# Design review: an antibody Fv against a four-helix bundle copper-binding protein

Target, a four-helix bundle copper-binding protein from Bacteroidota: MKNEATEKAILACLSCMRACNWCASECIRMANADHVGCVEKCLDCAAICTMCAEFLSRDSSFGKPVMVLCAEICTACAEECEKHAHHHEHCRICAEACRACAEACRA

Starting Fv: VH: QVQLLESGGGLVQPGRSLRLSCAASGFNIGDSSMHWVRQPPGKGLEWVSGSQPYLLYPVYADSVKGRFTISRDSAKNSLHLQMNSLRVEDTALYYCAKQSSIYNDGGIFAHVLDIWGQGTMVTVSS VL: AIRMTQSPSSLSASVGDRVTITCRASQSIKSFLNWYQQKPGKAPNLLIYAASYLHSGVPSRFSGSGSGTDFTLTISSLQPEDFATYYCQQDKIVRYTFGGGTKVEIK

Computed backbone of the complex, before any changes:
Amino acid sequence: MKNEATEKAILACLSCMRACNWCASECIRMANADHVGCVEKCLDCAAICTMCAEFLSRDSSFGKPVMVLCAEICTACAEECEKHAHHHEHCRICAEACRACAEACRA
Amino acid sequence: QVQLLESGGGLVQPGRSLRLSCAASGFNIGDSSMHWVRQPPGKGLEWVSGSQPYLLYPVYADSVKGRFTISRDSAKNSLHLQMNSLRVEDTALYYCAKQSSIYNDGGIFAHVLDIWGQGTMVTVSS
Amino acid sequence: AIRMTQSPSSLSASVGDRVTITCRASQSIKSFLNWYQQKPGKAPNLLIYAASYLHSGVPSRFSGSGSGTDFTLTISSLQPEDFATYYCQQDKIVRYTFGGGTKVEIK
């Protein structure tokens, strides 16, 4: 059985992956050049969160290094999404999920 | 009309457990972000826990993590707070609060805690 | 967690006075700040969201300003019903935090 901190980190990664894919998709449909950075960060974040959840679920010996990188990428994604978070729900929710995931990965 | 009604408070000894309930009316609690906020007598507000449907897990303040569990009961349309290993410093009026999403006329989006219950008092003392 | 520091903890003022309350965050919360009013024996009421936007039904004598770490709530002409305790609250990260409160009393 995984400890509570590891289980929370897995759930945070899954939540963040979902939010980042949704945010990237919405930003693409907006077709606004100001959101290109948000798309790029969200796609990177979704990818690392997926990998992190997989490694943690298997108790991989590389779980901790991946969590460190995941926290960094989630932080960068949150910073970018926060530029638009008072105008678009998908950006607000993505930023919240990324901040929570970064916190869970650093615990 | 949207309302929240807390119950389940009382006097308990340190180390014991208590379960708070918050009955919601006028909206579906399963679709809403919900929070517990407490206020010790004569002191300020302290956020305790939140359950947001867009996260896959609840969140807690460090002061209660590992001891408190937030949950919801869709059948009863209620929010709950299971409080274990209670301490004297948990003594407070416990509020249930609903988070709403707002788009204003200027196109500004925000999450706000705009609907609160009356609170239920929890006293932890020997 | 993001610490929120309010000042002053209390103040005395007369009806008609301009009152200013400050709130400082331990790290940048951009504009993810809300203000609440609480009267004795009552639940808090939302006044201002996103640092500067008035919630529906809030009188125009209330205003909020600031971004980053330093925020201000101003009451331009204090009314008898404004004697209450005021709280700031950050919602940048999902583990919300409130300031310690500012009690506004009649002189």
């Amino acid at each position: 059985m995984k400890n509570e901190a590891t289980e929370k980190a897995i759930l945070a990664c899954l939540s963040c992956m979902r939010a980042c894919n949704w945010c990237a998709s919405e930003c693409i449909r907006m077709a606004n050049a100001d959101h290109v950075g948000c798309v790029e960060k969200c796609l990177d974040c979704a990818a690392i969160c997926t990998m992190c959840a997989e490694f943690l679920s298997r108790d991989s010996s590389f779980g901790k290094p991946v969590m460190v990188l995941c926290a960094e990428i989630c932080t960068a994604c949150a910073e970018e999404c926060e530029k638009h978070a008072h105008h678009h729900e998908h950006c607000r929710i993505c930023a919240e999920a990324c901040r929570a995931c970064a916190e869970a990965c650093r615990a | 009309q949207v309302q929240l009604l807390e119950s389940g408070g009382g006097l308990v000894q340190p180390g014991r457990s208590l379960r708070l309930s918050c009955a919601a009316s006028g909206f579906n609690i399963g679709d809403s972000s919900m929070h517990w906020v407490r206020q010790p007598p004569g002191k300020g507000l302290e956020w305790v826990s939140g359950s947001q449907p867009y996260l896959l897990y609840p969140v807690y303040a460090d002061s209660v993590k590992g001891r408190f569990t937030i949950s919801r009961d869709s059948a009863k349309n209620s929010l709950h707070l299971q409080m274990n290993s209670l301490r004297v410093e948990d003594t407070a009026l416990y509020y249930c609060a609903k988070q709403s999403s707002i788009y204003n006329d200027g196109g500004i989006f925000a999450h706000v805690l705009d609907i609160w219950g009356q609170g239920t008092m929890v006293t932890v003392s020997s | 967690a993001i610490r929120m520091t309010q000042s002053p903890s209390s103040l005395s003022a007369s009806v008609g006075d301009r009152v200013t309350i400050t709130c400082r965050a331990s790290q940048s919360i951009k504009s993810f700040l809300n203000w609440y009013q609480q009267k004795p024996g009552k639940a808090p009421n939302l006044l201002i969201y996103a640092a500067s936007y008035l919630h529906s039904g809030v009188p125009s004598r209330f205003s909020g300003s600031g971004s980053g770490t330093d925020f201000t709530l101003t009451i331009s002409s204090l009314q008898p019903e404004d004697f209450a305790t005021y709280y700031c609250q950050q919602d940048k990260i999902v583990r919300y935090t409130f300031g310690g409160g500012t009690k506004v009393e009649i002189k």

The site comprised target helical segments Lys8 to Arg18, Glu79 to Glu82 and Glu89 to Ala104, plus the histidine-rich loop from Ala85 to His88. Heavy CDR2 lay across the first and last segments, heavy CDR3 met the loop, and light CDR1 and CDR3 faced a charged patch around target Glu82, Arg92 and Arg99.

Antibody residues are labelled heavy or light and numbered sequentially along each chain. Each round mutated the best design so far, called the template. All structures and outcomes here are a model's predictions, plausible but untested by experiment.

Round 1. Heavy Tyr57Ser/Phe109Tyr with light Phe32Gly made predicted affinity much lower. Heavy Tyr57 had rested against target Lys8, Leu11 and Ala12, while both phenylalanines had met target His86, Arg92 and their neighbours. The variant could not be placed reliably. Lost aromatic packing was a likely cause, though the mutations could not be judged separately.

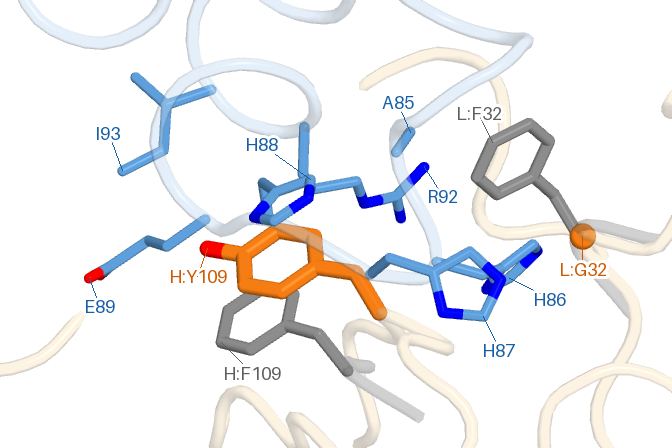
Heavy Phe109Tyr and light Phe32Gly are overlaid on the template's pose near target His86 and Arg92, with old side chains gray, new ones orange and target residues blue. These views use one predicted model apiece and draw its polar contacts as dashes; some don't hold up in repeat predictions, and the text doesn't count them.

Round 2. Heavy Tyr57Arg alone was expected to give a much weaker binder. No dependable binding mode emerged. A flexible, charged chain probably substituted poorly for a ring lying on target Leu11 and Ala12, and target Lys8 may have repelled it.

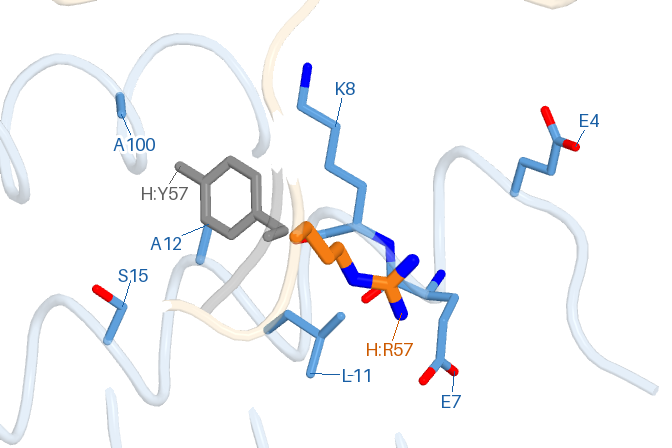
Heavy Tyr57Arg is overlaid on the template's pose beside target Lys8, Leu11 and Ala12.

Round 3. With light Ala50His, predicted affinity was much lower. The alanine had only grazed target His86, whereas the histidine pressed against it. Meanwhile, heavy Phe109 lost a backbone hydrogen bond to that residue, light Lys30 its salt bridge to target Glu79, and heavy Tyr54 its packing against target Glu96. The added bulk seemed to unsettle the wider interface.

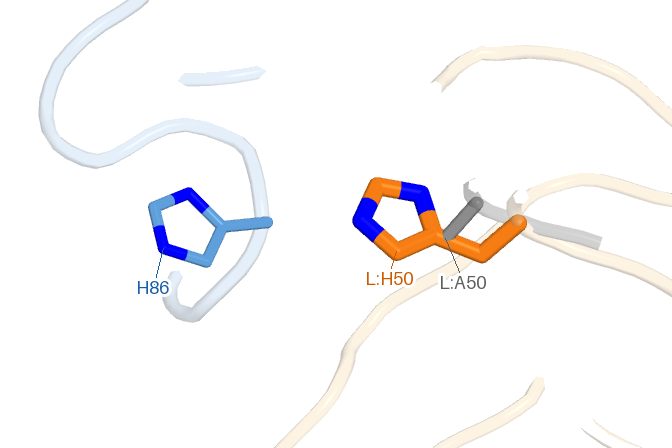
Light Ala50His is shown beside target His86.

Round 4. Heavy Tyr103Ser/Ile108Ser with light Lys92Leu yielded a design expected to be a weaker binder. Heavy Tyr103 had hydrogen-bonded to the backbone of target Glu89, and its replacement found no lasting partner. Heavy 108 stayed at the fringe of the target loop, while light 92 traded a positive charge near target Arg99 for packing against target Glu82. The lost hydrogen bond may have mattered, but no mutation was isolated.

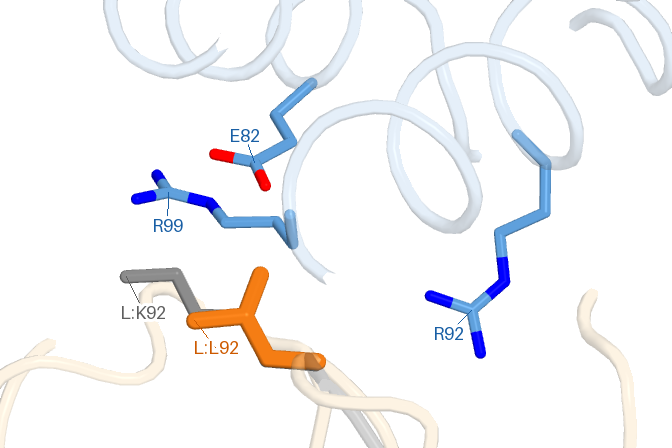
Light Lys92Leu is shown with target Glu82, Arg92 and Arg99.

Round 5. Heavy Ser101Asn with light Phe32His/Ile93Phe lowered predicted affinity sharply. In the template, heavy Ser101 had brushed target Glu89, light Ile93 had leaned on target Arg99, and light Phe32 had nestled among target Glu82, Ala85, His86 and Arg92. The variant's placement was too uncertain to assign contacts. A smaller, more polar ring at light 32 was one possible cause.

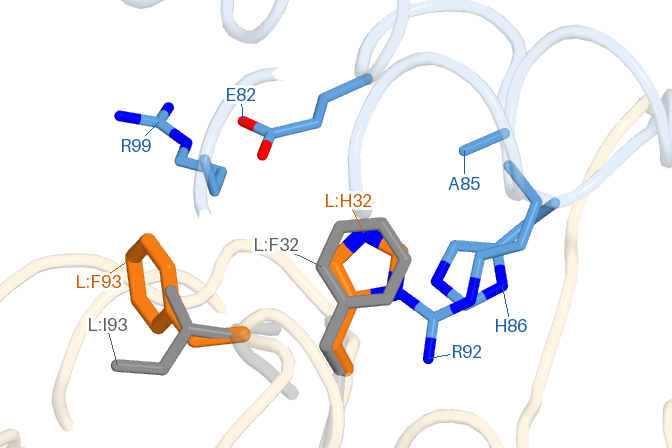
Light Phe32His/Ile93Phe is overlaid on the template's pose near target His86, Arg92 and Arg99.

Round 6. The heavy Phe109Pro variant was expected to be a far weaker binder. The phenylalanine had lain against target His86, His87, Glu89 and Arg92, with its backbone hydrogen-bonded to target His86. Proline lacks both the aromatic ring and a backbone amide hydrogen, which could explain why no convincing complex formed in the model.

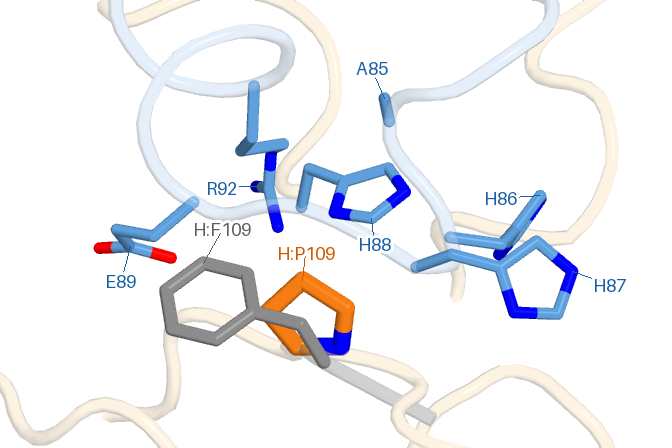
Heavy Phe109Pro is shown with target His86, His87, Glu89 and Arg92.

Round 7. With light Ile93Thr, predicted affinity was higher. The isoleucine had touched target Arg99, whereas the threonine made no persistent contact. Elsewhere, heavy Tyr54 gained a backbone hydrogen bond to target Arg18. The smaller, polar residue may have let the Fv settle differently, but the local contacts did not explain the gain. This variant became the template.

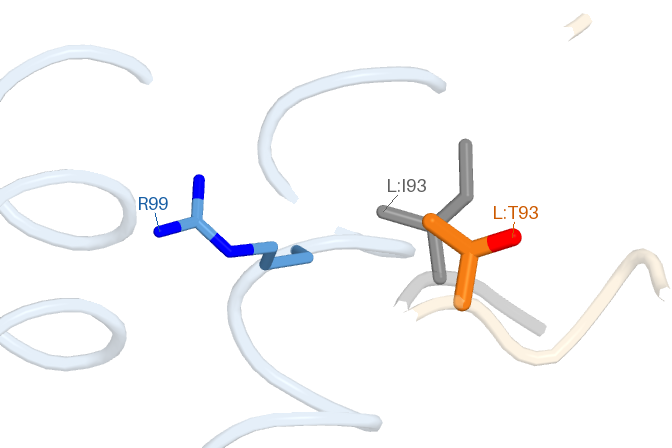
Light Ile93Thr is shown beside target Arg99.

Round 8. Heavy Tyr103Lys was expected to make a stronger binder. The residue's hydrogen bond moved from the backbone of target Glu89 to that of target His87. Heavy Ile108 also gained packing against target His87, although heavy Gly107 lost its hydrogen bond there and heavy His111 its packing against target Arg92. Lysine's long, flexible donor plausibly suited a backbone carbonyl in this loop. The mutation was carried forward.

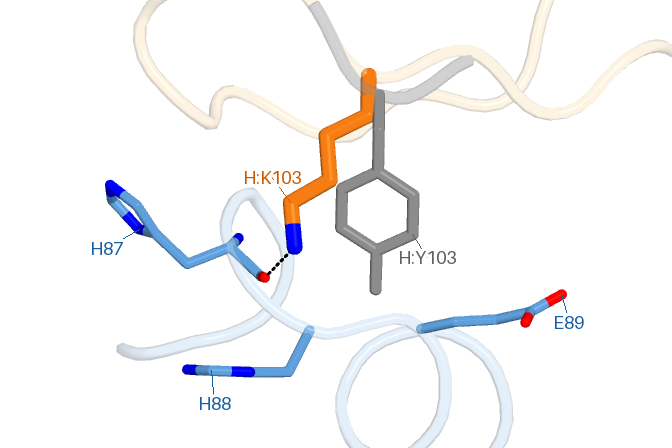
Heavy Tyr103Lys is shown with target His87, His88 and Glu89.

Round 9. Light Val94Arg left predicted affinity much lower. The valine had sat against target Glu96, but the arginine reached target Ala100 instead of pairing with that acid. Heavy His111 lost its hydrogen bond to target Glu96, light Lys92 lost packing against target Arg99, and light Arg95 came near the like-charged target Lys8. The long side chain probably disturbed the seating of light CDR3.

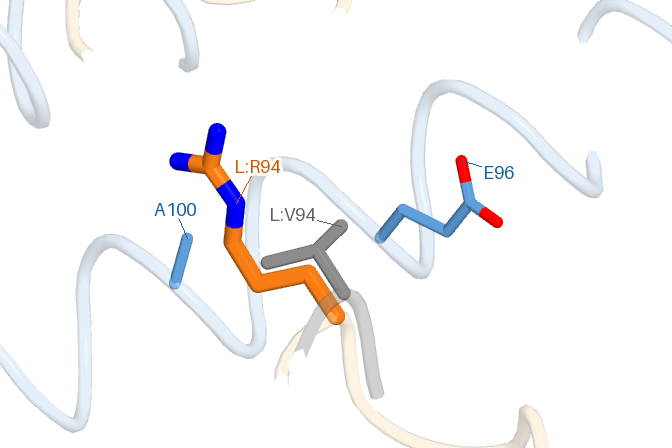
Light Val94Arg is shown with target Glu96 and Ala100.

Round 10. Heavy Leu55Trp/Gly107Tyr with light Val94Tyr was expected to produce a much weaker binder. The Fv adopted a different pose. Heavy 55 moved from target Ala97 to target Glu82 and Glu96, and light 94 from target Glu96 to target His86. Heavy 107, previously in glancing contact with the loop, lay against target His87 and His88. Together, the bulky rings may not have fitted the original arrangement.

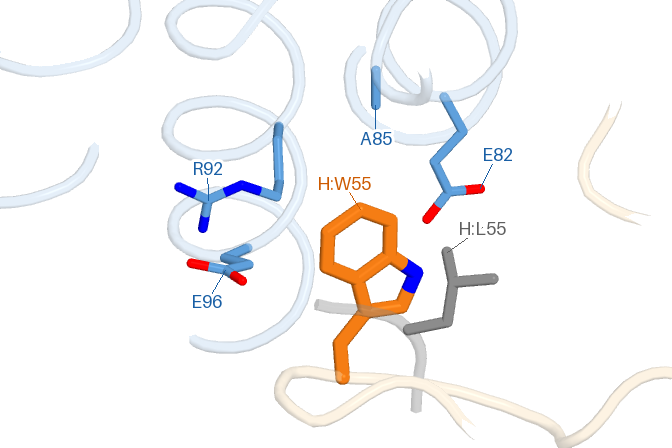
Heavy Leu55Trp is shown near target Glu82 and Glu96, with the template overlaid on the variant's pose.

Round 11. For heavy Tyr57Trp, predicted affinity was lower. Tryptophan kept the contacts with target Lys8, Leu11 and Ala12 and added target Ala100, so lost contacts were not the explanation. Alongside the larger penalty for arginine, this suggested a preference for an aromatic ring of tyrosine's size and shape.

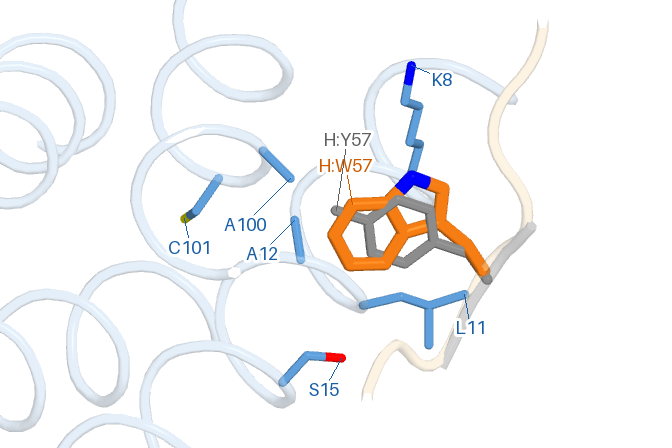
Heavy Tyr57Trp is shown with target Lys8, Leu11, Ala12 and Ala100.

Round 12. Heavy Gln52His/Tyr54Trp with light Lys92Leu gave a design expected to be a stronger binder. Heavy 52 had no stable target contact before or after. Heavy Trp54 gave up tyrosine's hydrogen bond to target Glu96, kept the backbone bond to target Arg18, and extended its packing from target Ile93 and Glu96 to Ala97, which heavy Leu55 vacated. Light Leu92 lay against target Glu82 and Arg99 without lysine's charge. Heavy His111 exchanged its hydrogen bond to target Glu96 for contact with target Ile93, and light Arg95 lost packing against target Glu103. Better nonpolar coverage may have helped, but no single mutation could be credited. All three entered the template.

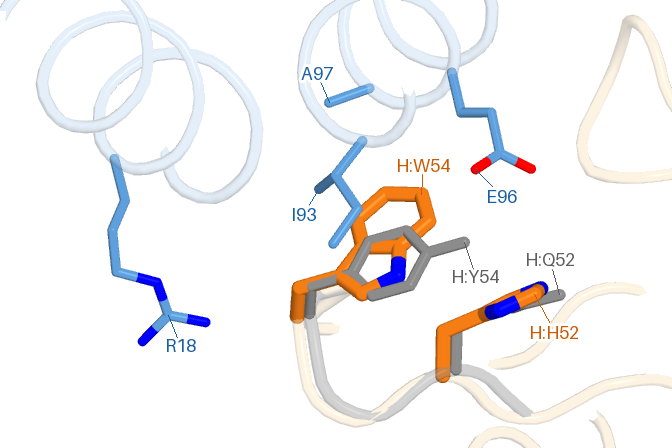
Heavy Gln52His/Tyr54Trp is shown with target Arg18, Ile93, Glu96 and Ala97.

Round 13. Light Leu92Arg left predicted affinity essentially unchanged. Arginine still lay against target Glu82 and formed salt bridges with target Glu79 and Glu82, but it put a positive charge near target Arg99, where leucine had packed. These effects may have cancelled. The template kept leucine.

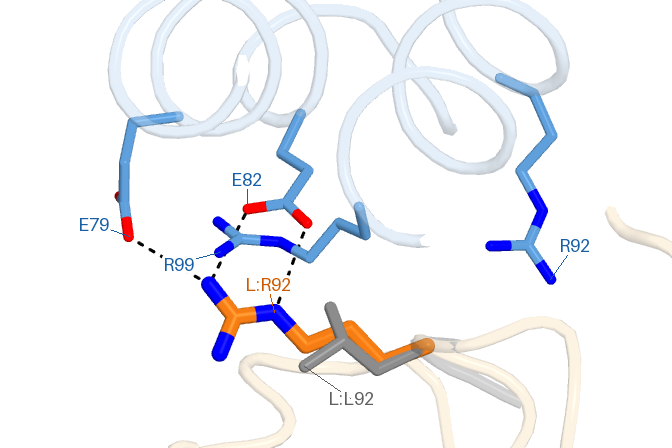
Light Leu92Arg is shown with target Glu79, Glu82 and Arg99.

Round 14. With light Phe32Leu, the Fv was expected to be a much weaker binder. The phenylalanine had fitted among target Glu82, Ala85, His86 and Arg92, and without it the model found no trustworthy pose. Hydrophobicity alone was apparently insufficient, perhaps because a flat ring better matches histidine and arginine side chains. This agreed with rounds 1 and 5.

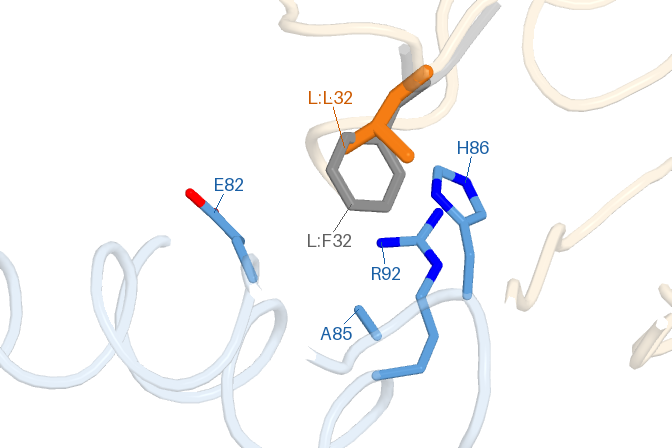
Light Phe32Leu is overlaid on the template's pose among target Glu82, Ala85, His86 and Arg92.

Round 15. Light Leu92Glu lowered predicted affinity. Glutamate retained leucine's packing partners and formed a salt bridge with target Arg99, but it sat close to the negative target Glu82. Heavy Phe109 gained a backbone hydrogen bond to target His86, while heavy His111 lost its packing against target Ile93. Since arginine had been tolerated, the nearby target acids probably made negative charge the costlier choice.

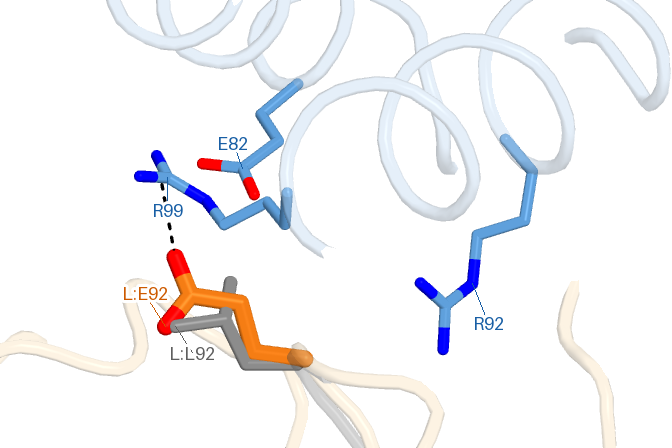
Light Leu92Glu is shown with target Glu82, Arg92 and Arg99.

Round 16. After heavy Ile108Asp, predicted affinity was far lower. The isoleucine had only skimmed target His86 and His87, yet the variant could not be positioned with confidence. Such slight contacts did not account for the loss. Aspartate may have altered the shape of heavy CDR3 or been costly to shield from water.

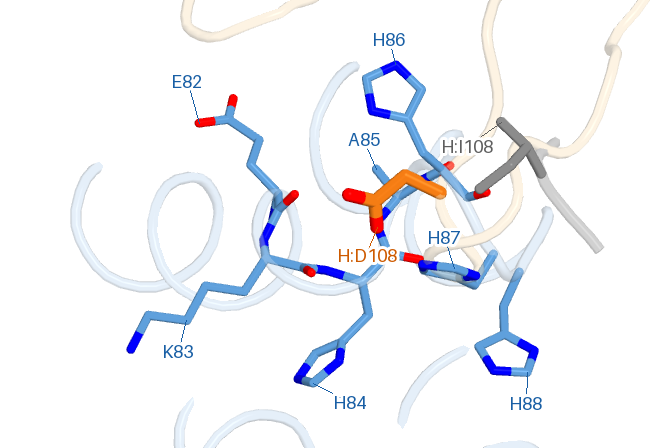
Heavy Ile108Asp is overlaid on the template's pose near target His86 and His87.

The best design came from round 12 and carried heavy Gln52His/Tyr54Trp/Tyr103Lys with light Lys92Leu/Ile93Thr. Its predicted affinity was much higher than that of the starting Fv, and its interface was modelled with confidence.

Final Fv: VH: QVQLLESGGGLVQPGRSLRLSCAASGFNIGDSSMHWVRQPPGKGLEWVSGSHPWLLYPVYADSVKGRFTISRDSAKNSLHLQMNSLRVEDTALYYCAKQSSIKNDGGIFAHVLDIWGQGTMVTVSS VL: AIRMTQSPSSLSASVGDRVTITCRASQSIKSFLNWYQQKPGKAPNLLIYAASYLHSGVPSRFSGSGSGTDFTLTISSLQPEDFATYYCQQDLTVRYTFGGGTKVEIK

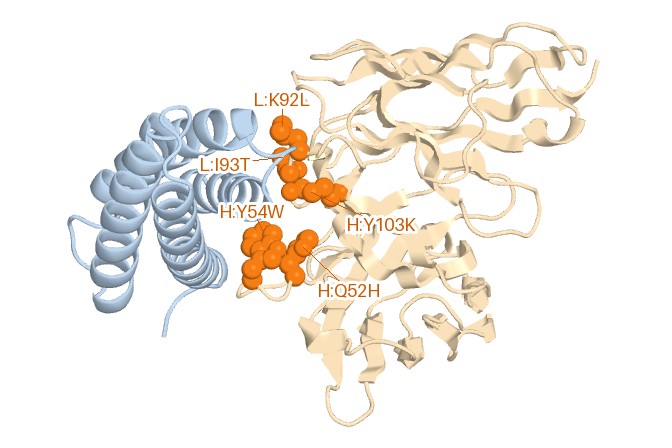
The final complex is shown with the target pale blue, the binder pale orange and side chains that differ from the start as orange spheres.

Overall, the predictions favored aromatic anchors: phenylalanines at heavy 109 and light 32 around target His86 and Arg92, and tyrosine at heavy 57 against target Lys8, Leu11 and Ala12. Tryptophan at heavy 54 covered target Ile93, Glu96 and Ala97, though it was tested only in combination. Lysine was preferred at heavy 103, donating a hydrogen bond to the target loop's backbone, and threonine at light 93. Light 92 accepted leucine or arginine. Salt bridges from light Lys30 to target Glu79 and Glu82, light Asp91 to target Arg92, and light Arg95 to target Glu103 completed the interface, but those light residues were never mutated.

The predictions disfavored replacing either anchoring phenylalanine or heavy Tyr57, putting bulky residues at light 50 or 94, and placing acids at light 92 or heavy 108. An added contact or salt bridge did not by itself mean higher predicted affinity.